User: The target is ribosomal protein L22 like 1.

Target sequence: SLIARQAFKMAPKKDKKPKKSTWKFNLDLTHPVEDGIFDSGNFEQFLREKVKVNGKTGNLGNVVHIERFKNKIIVVSEKQFSKRYLKYLTKKYLKKNNLRDWLRVVASDKETYELRYFQISQDEDESESED

Starting minibinder sequence: QLEYFSPKELEKRVNLYASMHRIYWRRFGKEQYERVYRFFKRRWGKKNPELMARLLVLVKKEIAEEEARQ

Predicted structure:
Amino acid sequence: SLIARQAFKMAPKKDKKPKKSTWKFNLDLTHPVEDGIFDSGNFEQFLREKVKVNGKTGNLGNVVHIERFKNKIIVVSEKQFSKRYLKYLTKKYLKKNNLRDWLRVVASDKETYELRYFQISQDEDESESED
Amino acid sequence: QLEYFSPKELEKRVNLYASMHRIYWRRFGKEQYERVYRFFKRRWGKKNPELMARLLVLVKKEIAEEEARQ
């Protein structure tokens, strides 16, 4: 009982949350690139052109760094940059390139999105046949 | 009702969609491939018959080649 009380009281002090000054996110493009239907270099350039800094596109400077390593895109930002903003831009690219029907942008972990192929369930298949 | 594409855009779409059918066969098997084909036939069959006709030619070729490999 005393040991249980001390263990409970020994909970670490609340972390002092440091101000986050760098945001880093990944896009895993492995499967579509290996399959030959996704151009990661073209996508990297699209991101460079579309990411807004201070409300302006084409304004990355030293604030946003975009790099391609193997079949992944890495985005590092010195200004606030949300994971959802990256998802938005990725979906926009997929639509532009006629890939939206095939590929889903799925969170694979806290800092990573992955492109996965859309699969059609039996229910969806039957429902669409009536159109 | 009809949805026309330039010759360049049509070529791009036909090649992409044929590749996607091949990819689905390889990764997910015949059942998923067939569902994808029916989905595209329903979506494009009336809207762009030329796209569907060209797609069918390529898909038939790809399937025959894949079946030959076993």
């Amino acid at each position: 009982s005393l040991i249980a009380r001390q263990a409970f009281k020994m909970a670490p002090k609340k972390d002092k949350k440091p101000k986050k000054s760098t945001w880093k996110f990944n896009l895993d493009l492995t499967h579509p690139v290996e399959d030959g239907i996704f151009d990661s270099g073209n996508f990297e350039q699209f991101l460079r052109e579309k990411v807004k800094v201070n409300g302006k596109t084409g304004n990355l400077g030293n604030v946003v760094h975009i790099e391609r390593f193997k079949n992944k895109i890495i985005v590092v930002s010195e200004k606030q940059f949300s994971k959802r903003y990256l998802k938005y831009l990725t979906k926009k690219y997929l639509k532009k390139n006629n890939l939206r029907d095939w590929l889903r942008v799925v969170a694979s972990d806290k800092e990573t999105y992955e492109l996965r192929y859309f699969q059609i369930s039996q229910d969806e298949d039957e429902s669409e046949s009536e159109d | 009702q009809l949805e026309y594409f330039s010759p360049k855009e049509l070529e791009k779409r036909v090649n992409l969609y044929a590749s996607m059918h091949r990819i689905y066969w390889r990764r997910f098997g015949k059942e998923q491939y067939e569902r994808v084909y029916r989905f595209f036939k329903r979506r494009w069959g009336k809207k762009n018959p030329e796209l569907m006709a060209r797609l069918l030619v390529l898909v038939k070729k790809e399937i025959a080649e894949e079946e030959a490999r076993q």

All structures and binding outcomes here are predictions, with no measured affinities behind them.

What does Phe28Ala do to the binder?

Advisor: Phe28Ala lowers predicted affinity. Phe28, on the binder's first helix, rests against target Tyr117 and Gln119, whereas alanine makes no lasting contact. Binder Glu9 and Arg42 also lose interactions. A methyl group is probably too small to cover the surface the ring occupies. The starting design remains the running best.

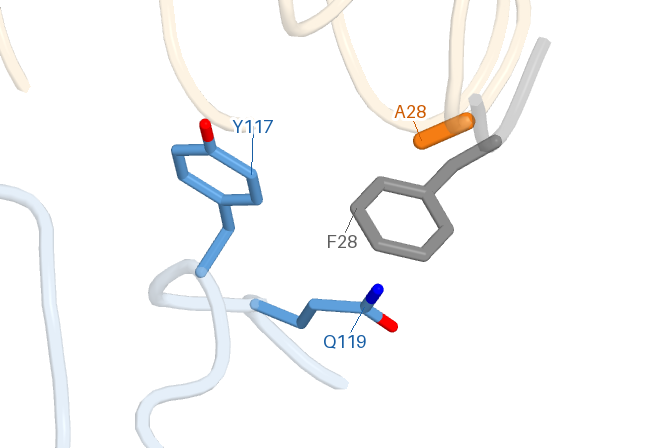
Phe28Ala beside target Tyr117 and Gln119, with the old side chain gray, the new one orange and target residues blue. In every panel, a dashed line is a polar contact in that particular model; some don't hold up in repeat predictions, and the text doesn't count them.

User: What about Met20Gln with Arg43Met?

Advisor: This pair is predicted to destabilize the complex and is dropped. In the binder, first-helix Met20 touches target Ile37, Trp102 and Tyr117, while second-helix Arg43 forms a salt bridge with target Asp101. The variant cannot be placed reliably, so its contacts are unknown. Either putting a polar amide on a hydrophobic patch or removing a charge pair could be responsible.

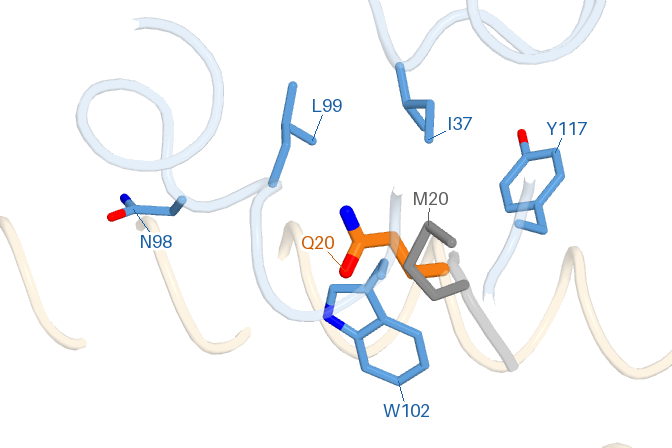
Met20Gln with target Ile37, Asn98, Leu99, Trp102 and Tyr117.

User: How does Arg27Lys fare?

Advisor: Predicted affinity holds about level with Arg27Lys, so it is not kept. Like arginine, lysine at this first-helix position lies against target Tyr117 and pairs with target Asp35, though the contact with target His31 goes. Both offer a positive charge on a long chain, which may explain the tolerance.

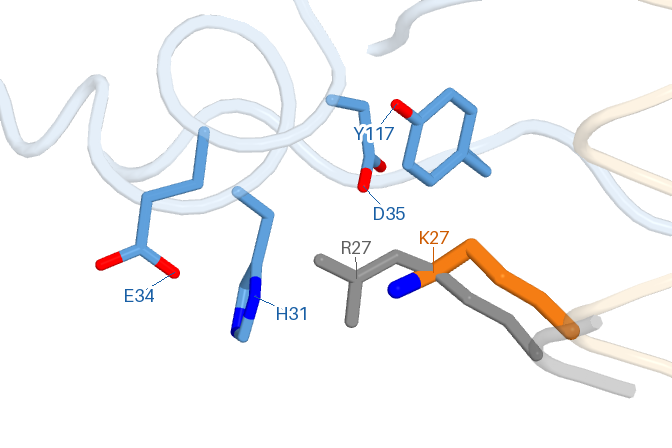
Arg27Lys near target His31, Glu34, Asp35 and Tyr117.

User: And Leu16Met?

Advisor: Leu16Met leaves predicted affinity much the same. On the first helix, leucine meets target Ile37, Asn98 and Leu99, while methionine retains only Leu99. Another hydrophobic side chain of similar size seems adequate despite the narrower contact. The running best keeps leucine.

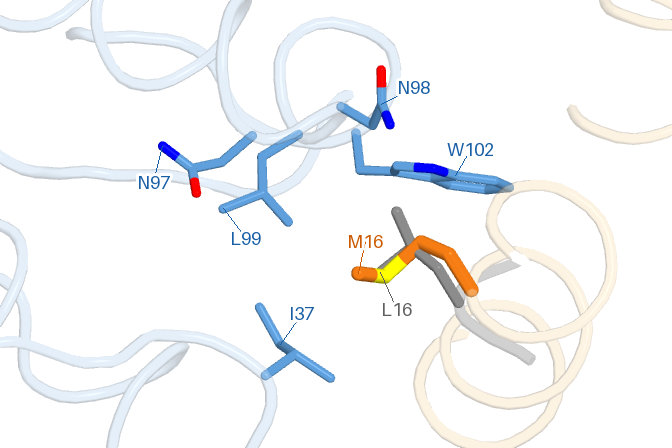
Leu16Met among target Ile37, Asn97, Asn98, Leu99 and Trp102.

User: What happens with Glu9Ile and Arg42Val together?

Advisor: They make little difference to predicted stability and are not carried forward. The first-helix substitution removes a hydrogen bond to target Asn98, and the second-helix one removes salt bridges to target Asp125 and Glu128. Neither new side chain engages the target steadily. Those polar links may be worth little because water competes for them.

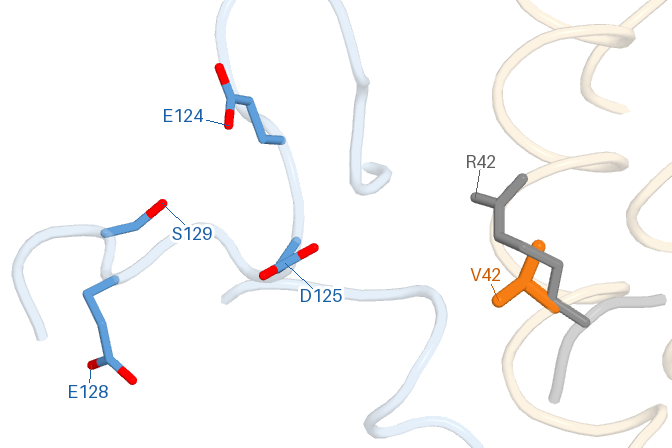
Arg42Val with target Glu124, Asp125, Glu128 and Ser129.

User: What does Gln32Asn do?

Advisor: With Gln32Asn, predicted affinity hardly moves, and the running best stands. Binder Gln32, on the second helix, touches target Gln119 and hydrogen-bonds to the backbone of target Ile120. The shorter asparagine only grazes Ile120, and binder Arg35 loses its own bond to that backbone. The contacts do not explain why these losses cost so little.

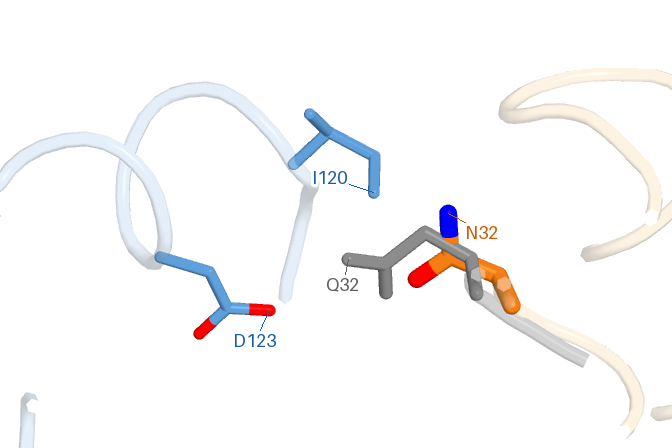
Gln32Asn near target Ile120 and Asp123, with the old binder overlaid on the new pose.

User: How about Tyr17Gln plus Gln32Ser?

Advisor: The complex is predicted to be about as stable as before, and neither is adopted. Glutamine at first-helix position 17 still leans on target Trp102, so that contact apparently needs no ring. Serine at binder position 32 loses hold of target Gln119 and Ile120, which this design again seems to tolerate.

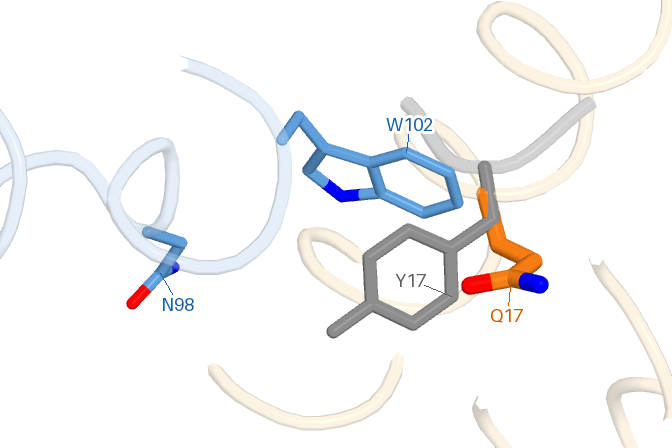
Tyr17Gln beside target Asn98 and Trp102.

User: What comes of Leu2Gln with Phe28Ser?

Advisor: Predicted affinity falls, so the pair is discarded. Binder position 2 lies in a loop and has no persistent target contact in either form. Serine at 28 gives up the ring's contacts with target Tyr117 and Gln119. The substitutions are not separated here, but the resemblance to Phe28Ala points to the missing ring.

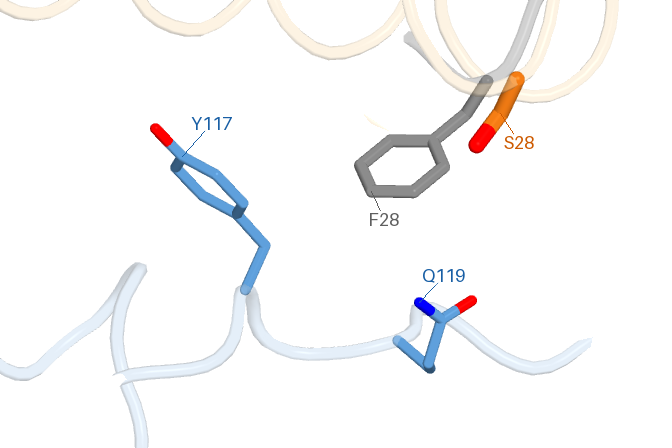
Phe28Ser with target Tyr117 and Gln119.

User: And Ile23Met with Gln32Met?

Advisor: Together they are predicted to destabilize the complex, leaving the running best unchanged. Binder Ile23, on the first helix, sits against target Asp35, Ile37 and Tyr117. Flexible methionine might fit there less well, and at position 32 it lacks glutamine's hydrogen-bonding amide. With no dependable model of this complex, both explanations are tentative.

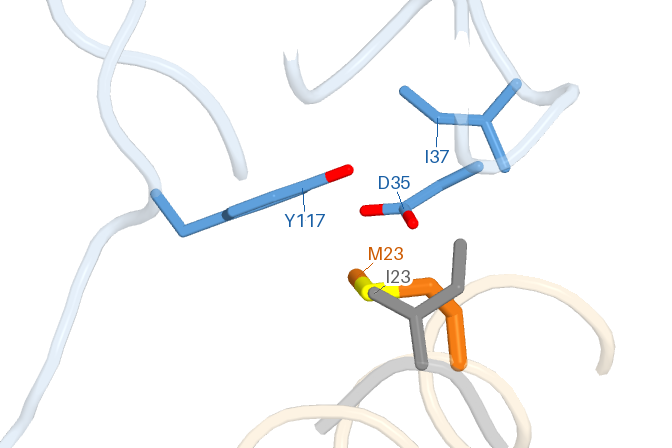
Ile23Met beside target Asp35, Ile37 and Tyr117.

User: What is the effect of Arg27Met?

Advisor: Predicted affinity rises with Arg27Met, and this variant becomes the running best. Methionine gives up the salt bridge to target Asp35 and the contact with target His31 but stays against target Tyr117. Nearby, binder Phe28 gains contact with target Phe118, binder Gln32 settles against target Ile120, and binder Arg35 hydrogen-bonds to the backbone of target Ser121. Some contacts lapse, including that of binder Met20 with Tyr117. Since lysine makes no difference, an uncharged, hydrophobic chain may simply suit the tyrosine ring better.

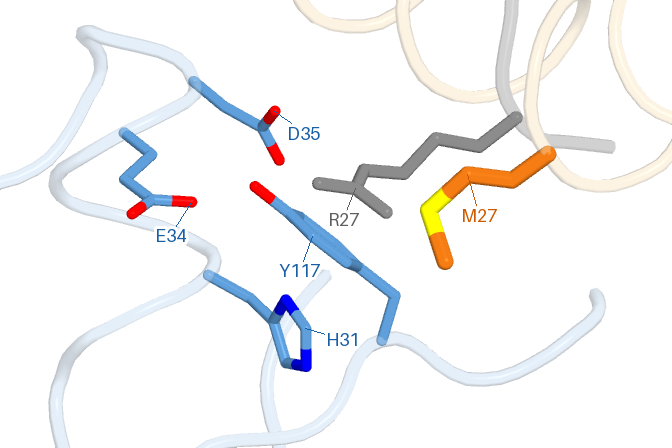
Arg27Met near target His31, Glu34, Asp35 and Tyr117.

User: On that design, what do Gln32Ala and Arg69Lys do?

Advisor: Predicted affinity falls sharply, and both are rejected. Position 69, on the binder's third helix, has no steady target contact before or after. Alanine at 32 loses target Gln119 and Ile120, including the backbone hydrogen bond, and binder Phe28 comes away from target Tyr117 and Phe118. Gln32Ala is the likelier cause. Because the starting design tolerates asparagine and serine there, glutamine may matter more once Met27 is present.

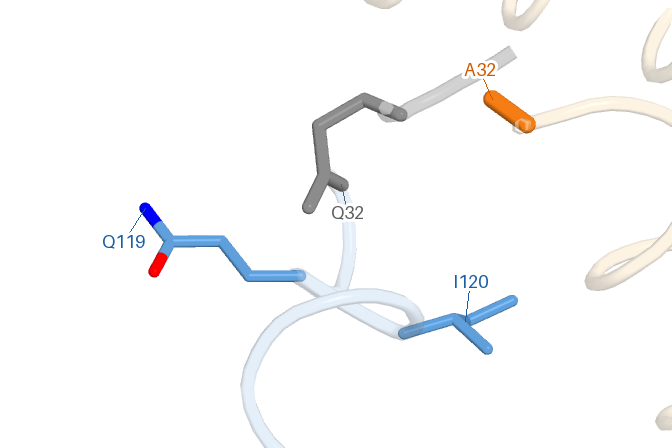
Gln32Ala with target Gln119 and Ile120.

User: How does Met20Ile turn out?

Advisor: Met20Ile is predicted to stabilize the complex greatly, and it joins Arg27Met in the running best. Methionine here touches target Ile37 and Trp102, while isoleucine touches only Trp102, so the contacts alone do not account for the gain. One possibility is that the branched side chain stays hydrophobic while having less flexibility to lose on binding.

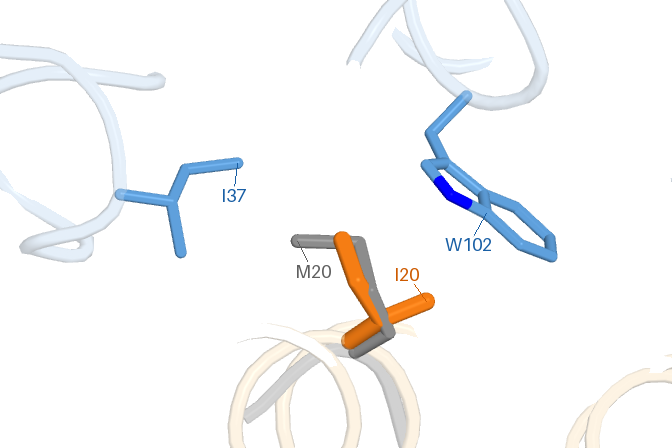
Met20Ile beside target Ile37 and Trp102.

User: What about Gln32Tyr with Val36Phe?

Advisor: This step brings a large fall in predicted affinity and is not kept. Tyrosine still touches target Ile120 but loses the backbone hydrogen bond and the contact with target Gln119. One turn along the second helix, valine meets target Trp102 and Ile120, whereas phenylalanine meets only Trp102. Binder Phe28 also loses target Tyr117 and Phe118. The added rings may crowd the interface, though neither can be blamed individually.

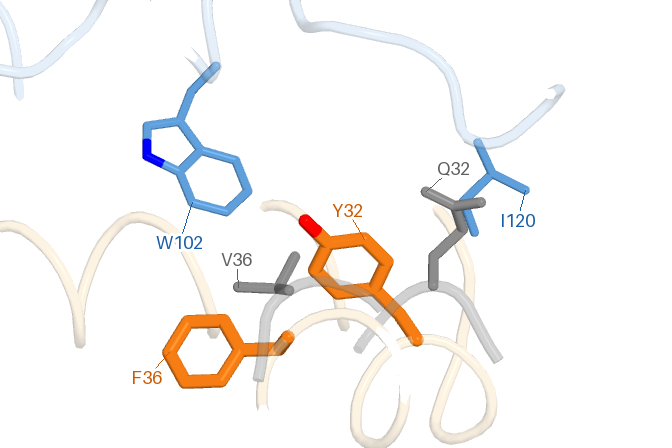
Gln32Tyr and Val36Phe with target Trp102 and Ile120, the old binder superimposed on the new pose.

User: And Tyr33Ala with Phe40Ile?

Advisor: Predicted affinity rises, and both second-helix substitutions enter the running best. Position 33 has no lasting target contact either way, and isoleucine at 40 touches target Trp102 as phenylalanine does. On the first helix, binder Arg13 and Leu16 pick up contacts with target Asn98, while second-helix Arg35 loses its bond to target Ser121. Smaller side chains may let the helices settle differently, but the credit belongs to the pair.

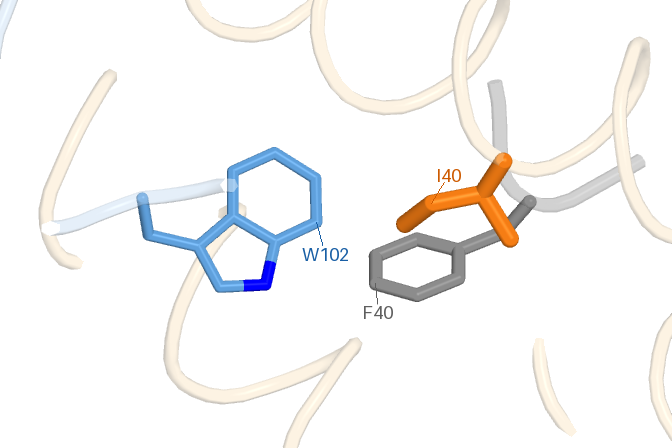
Phe40Ile next to target Trp102.

User: What follows from Tyr24Val and Val36Leu?

Advisor: They are predicted to destabilize the complex severely and are set aside. Binder Tyr24, on the first helix, lies against target Trp102, Tyr117 and Ile120 and hydrogen-bonds to the target backbone at Trp102 and Phe118. Valine has neither its reach nor its hydroxyl, and leucine adds bulk where binder Val36 meets Trp102 and Ile120. Either could hurt, and the variant's placement is too uncertain to show new contacts.

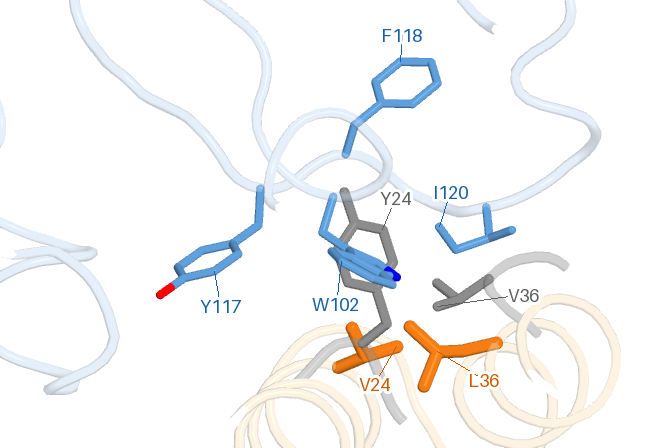
Tyr24Val and Val36Leu among target Trp102, Tyr117, Phe118 and Ile120.

User: What does Ile20Gln do?

Advisor: Ile20Gln makes predicted affinity fall steeply, so isoleucine stays. Glutamine still touches target Trp102, but binder Tyr17, Val36 and Phe39 all lose that residue, even as binder Leu16 gains it. A polar amide probably unsettles the hydrophobic cluster around the tryptophan, which also fits the earlier step containing Met20Gln.

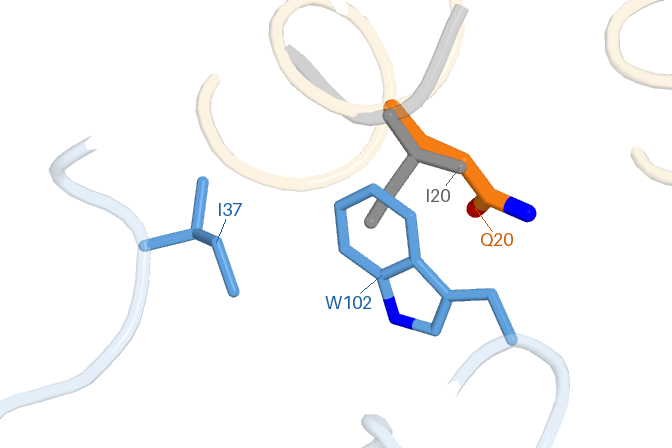
Ile20Gln beside target Ile37 and Trp102.

User: How about Glu62Ile?

Advisor: Glu62Ile leaves predicted affinity essentially unchanged and is not retained. Neither side chain at this third-helix position makes a steady target contact, which is probably why removing the charge matters so little.

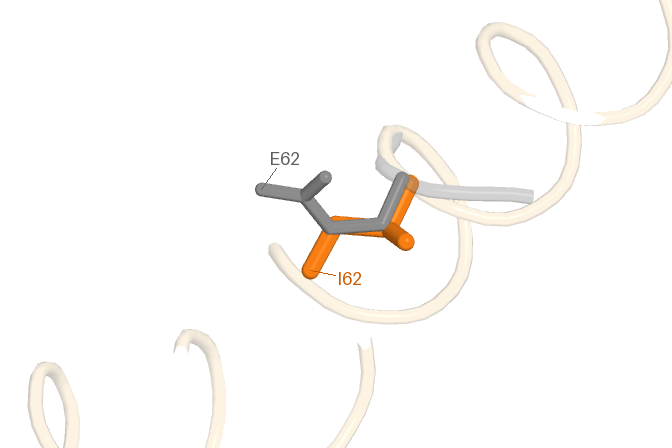
Glu62Ile, with no target residue near enough to be drawn.

User: Which design is best overall?

Advisor: The one carrying Met20Ile, Arg27Met, Tyr33Ala and Phe40Ile. Its predicted affinity is far above that of the starting design, and its interface is modelled with confidence.

Its sequence is: QLEYFSPKELEKRVNLYASIHRIYWRMFGKEQAERVYRFIKRRWGKKNPELMARLLVLVKKEIAEEEARQ

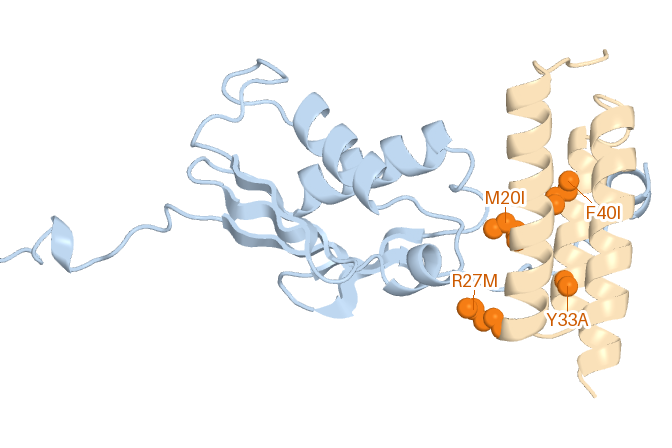
The whole final complex, with the target pale blue, the binder pale orange and side chains that differ from the start as orange spheres.

User: What does this target want from a binder?

Advisor: The predictions favor a largely hydrophobic face, built from the first two helices, that covers target Trp102 and the stretch from Tyr117 to Ile120. Binder Tyr17, Ile20, Tyr24, Val36, Phe39 and Ile40 surround the tryptophan, while binder Ile23, Tyr24, Met27 and Phe28 cover Tyr117. Single substitutions give the clearest support for branched, nonpolar isoleucine at 20, uncharged methionine at 27 and a large ring at 28.

The favored design also hydrogen-bonds to the target backbone through binder Tyr24, Gln32 and Arg35, and reaches target Asn98 through binder Arg13 and Leu16. Paired substitutions suggest, less directly, keeping tyrosine at 24, glutamine at 32 alongside Met27, and compact side chains at 33, 36 and 40. The salt bridges from binder positions 27 and 42 appear dispensable. The predictions argue against a polar amide at 20, a small residue at 28 and, more tentatively, a short side chain at 24 or extra bulk at 32 and 36.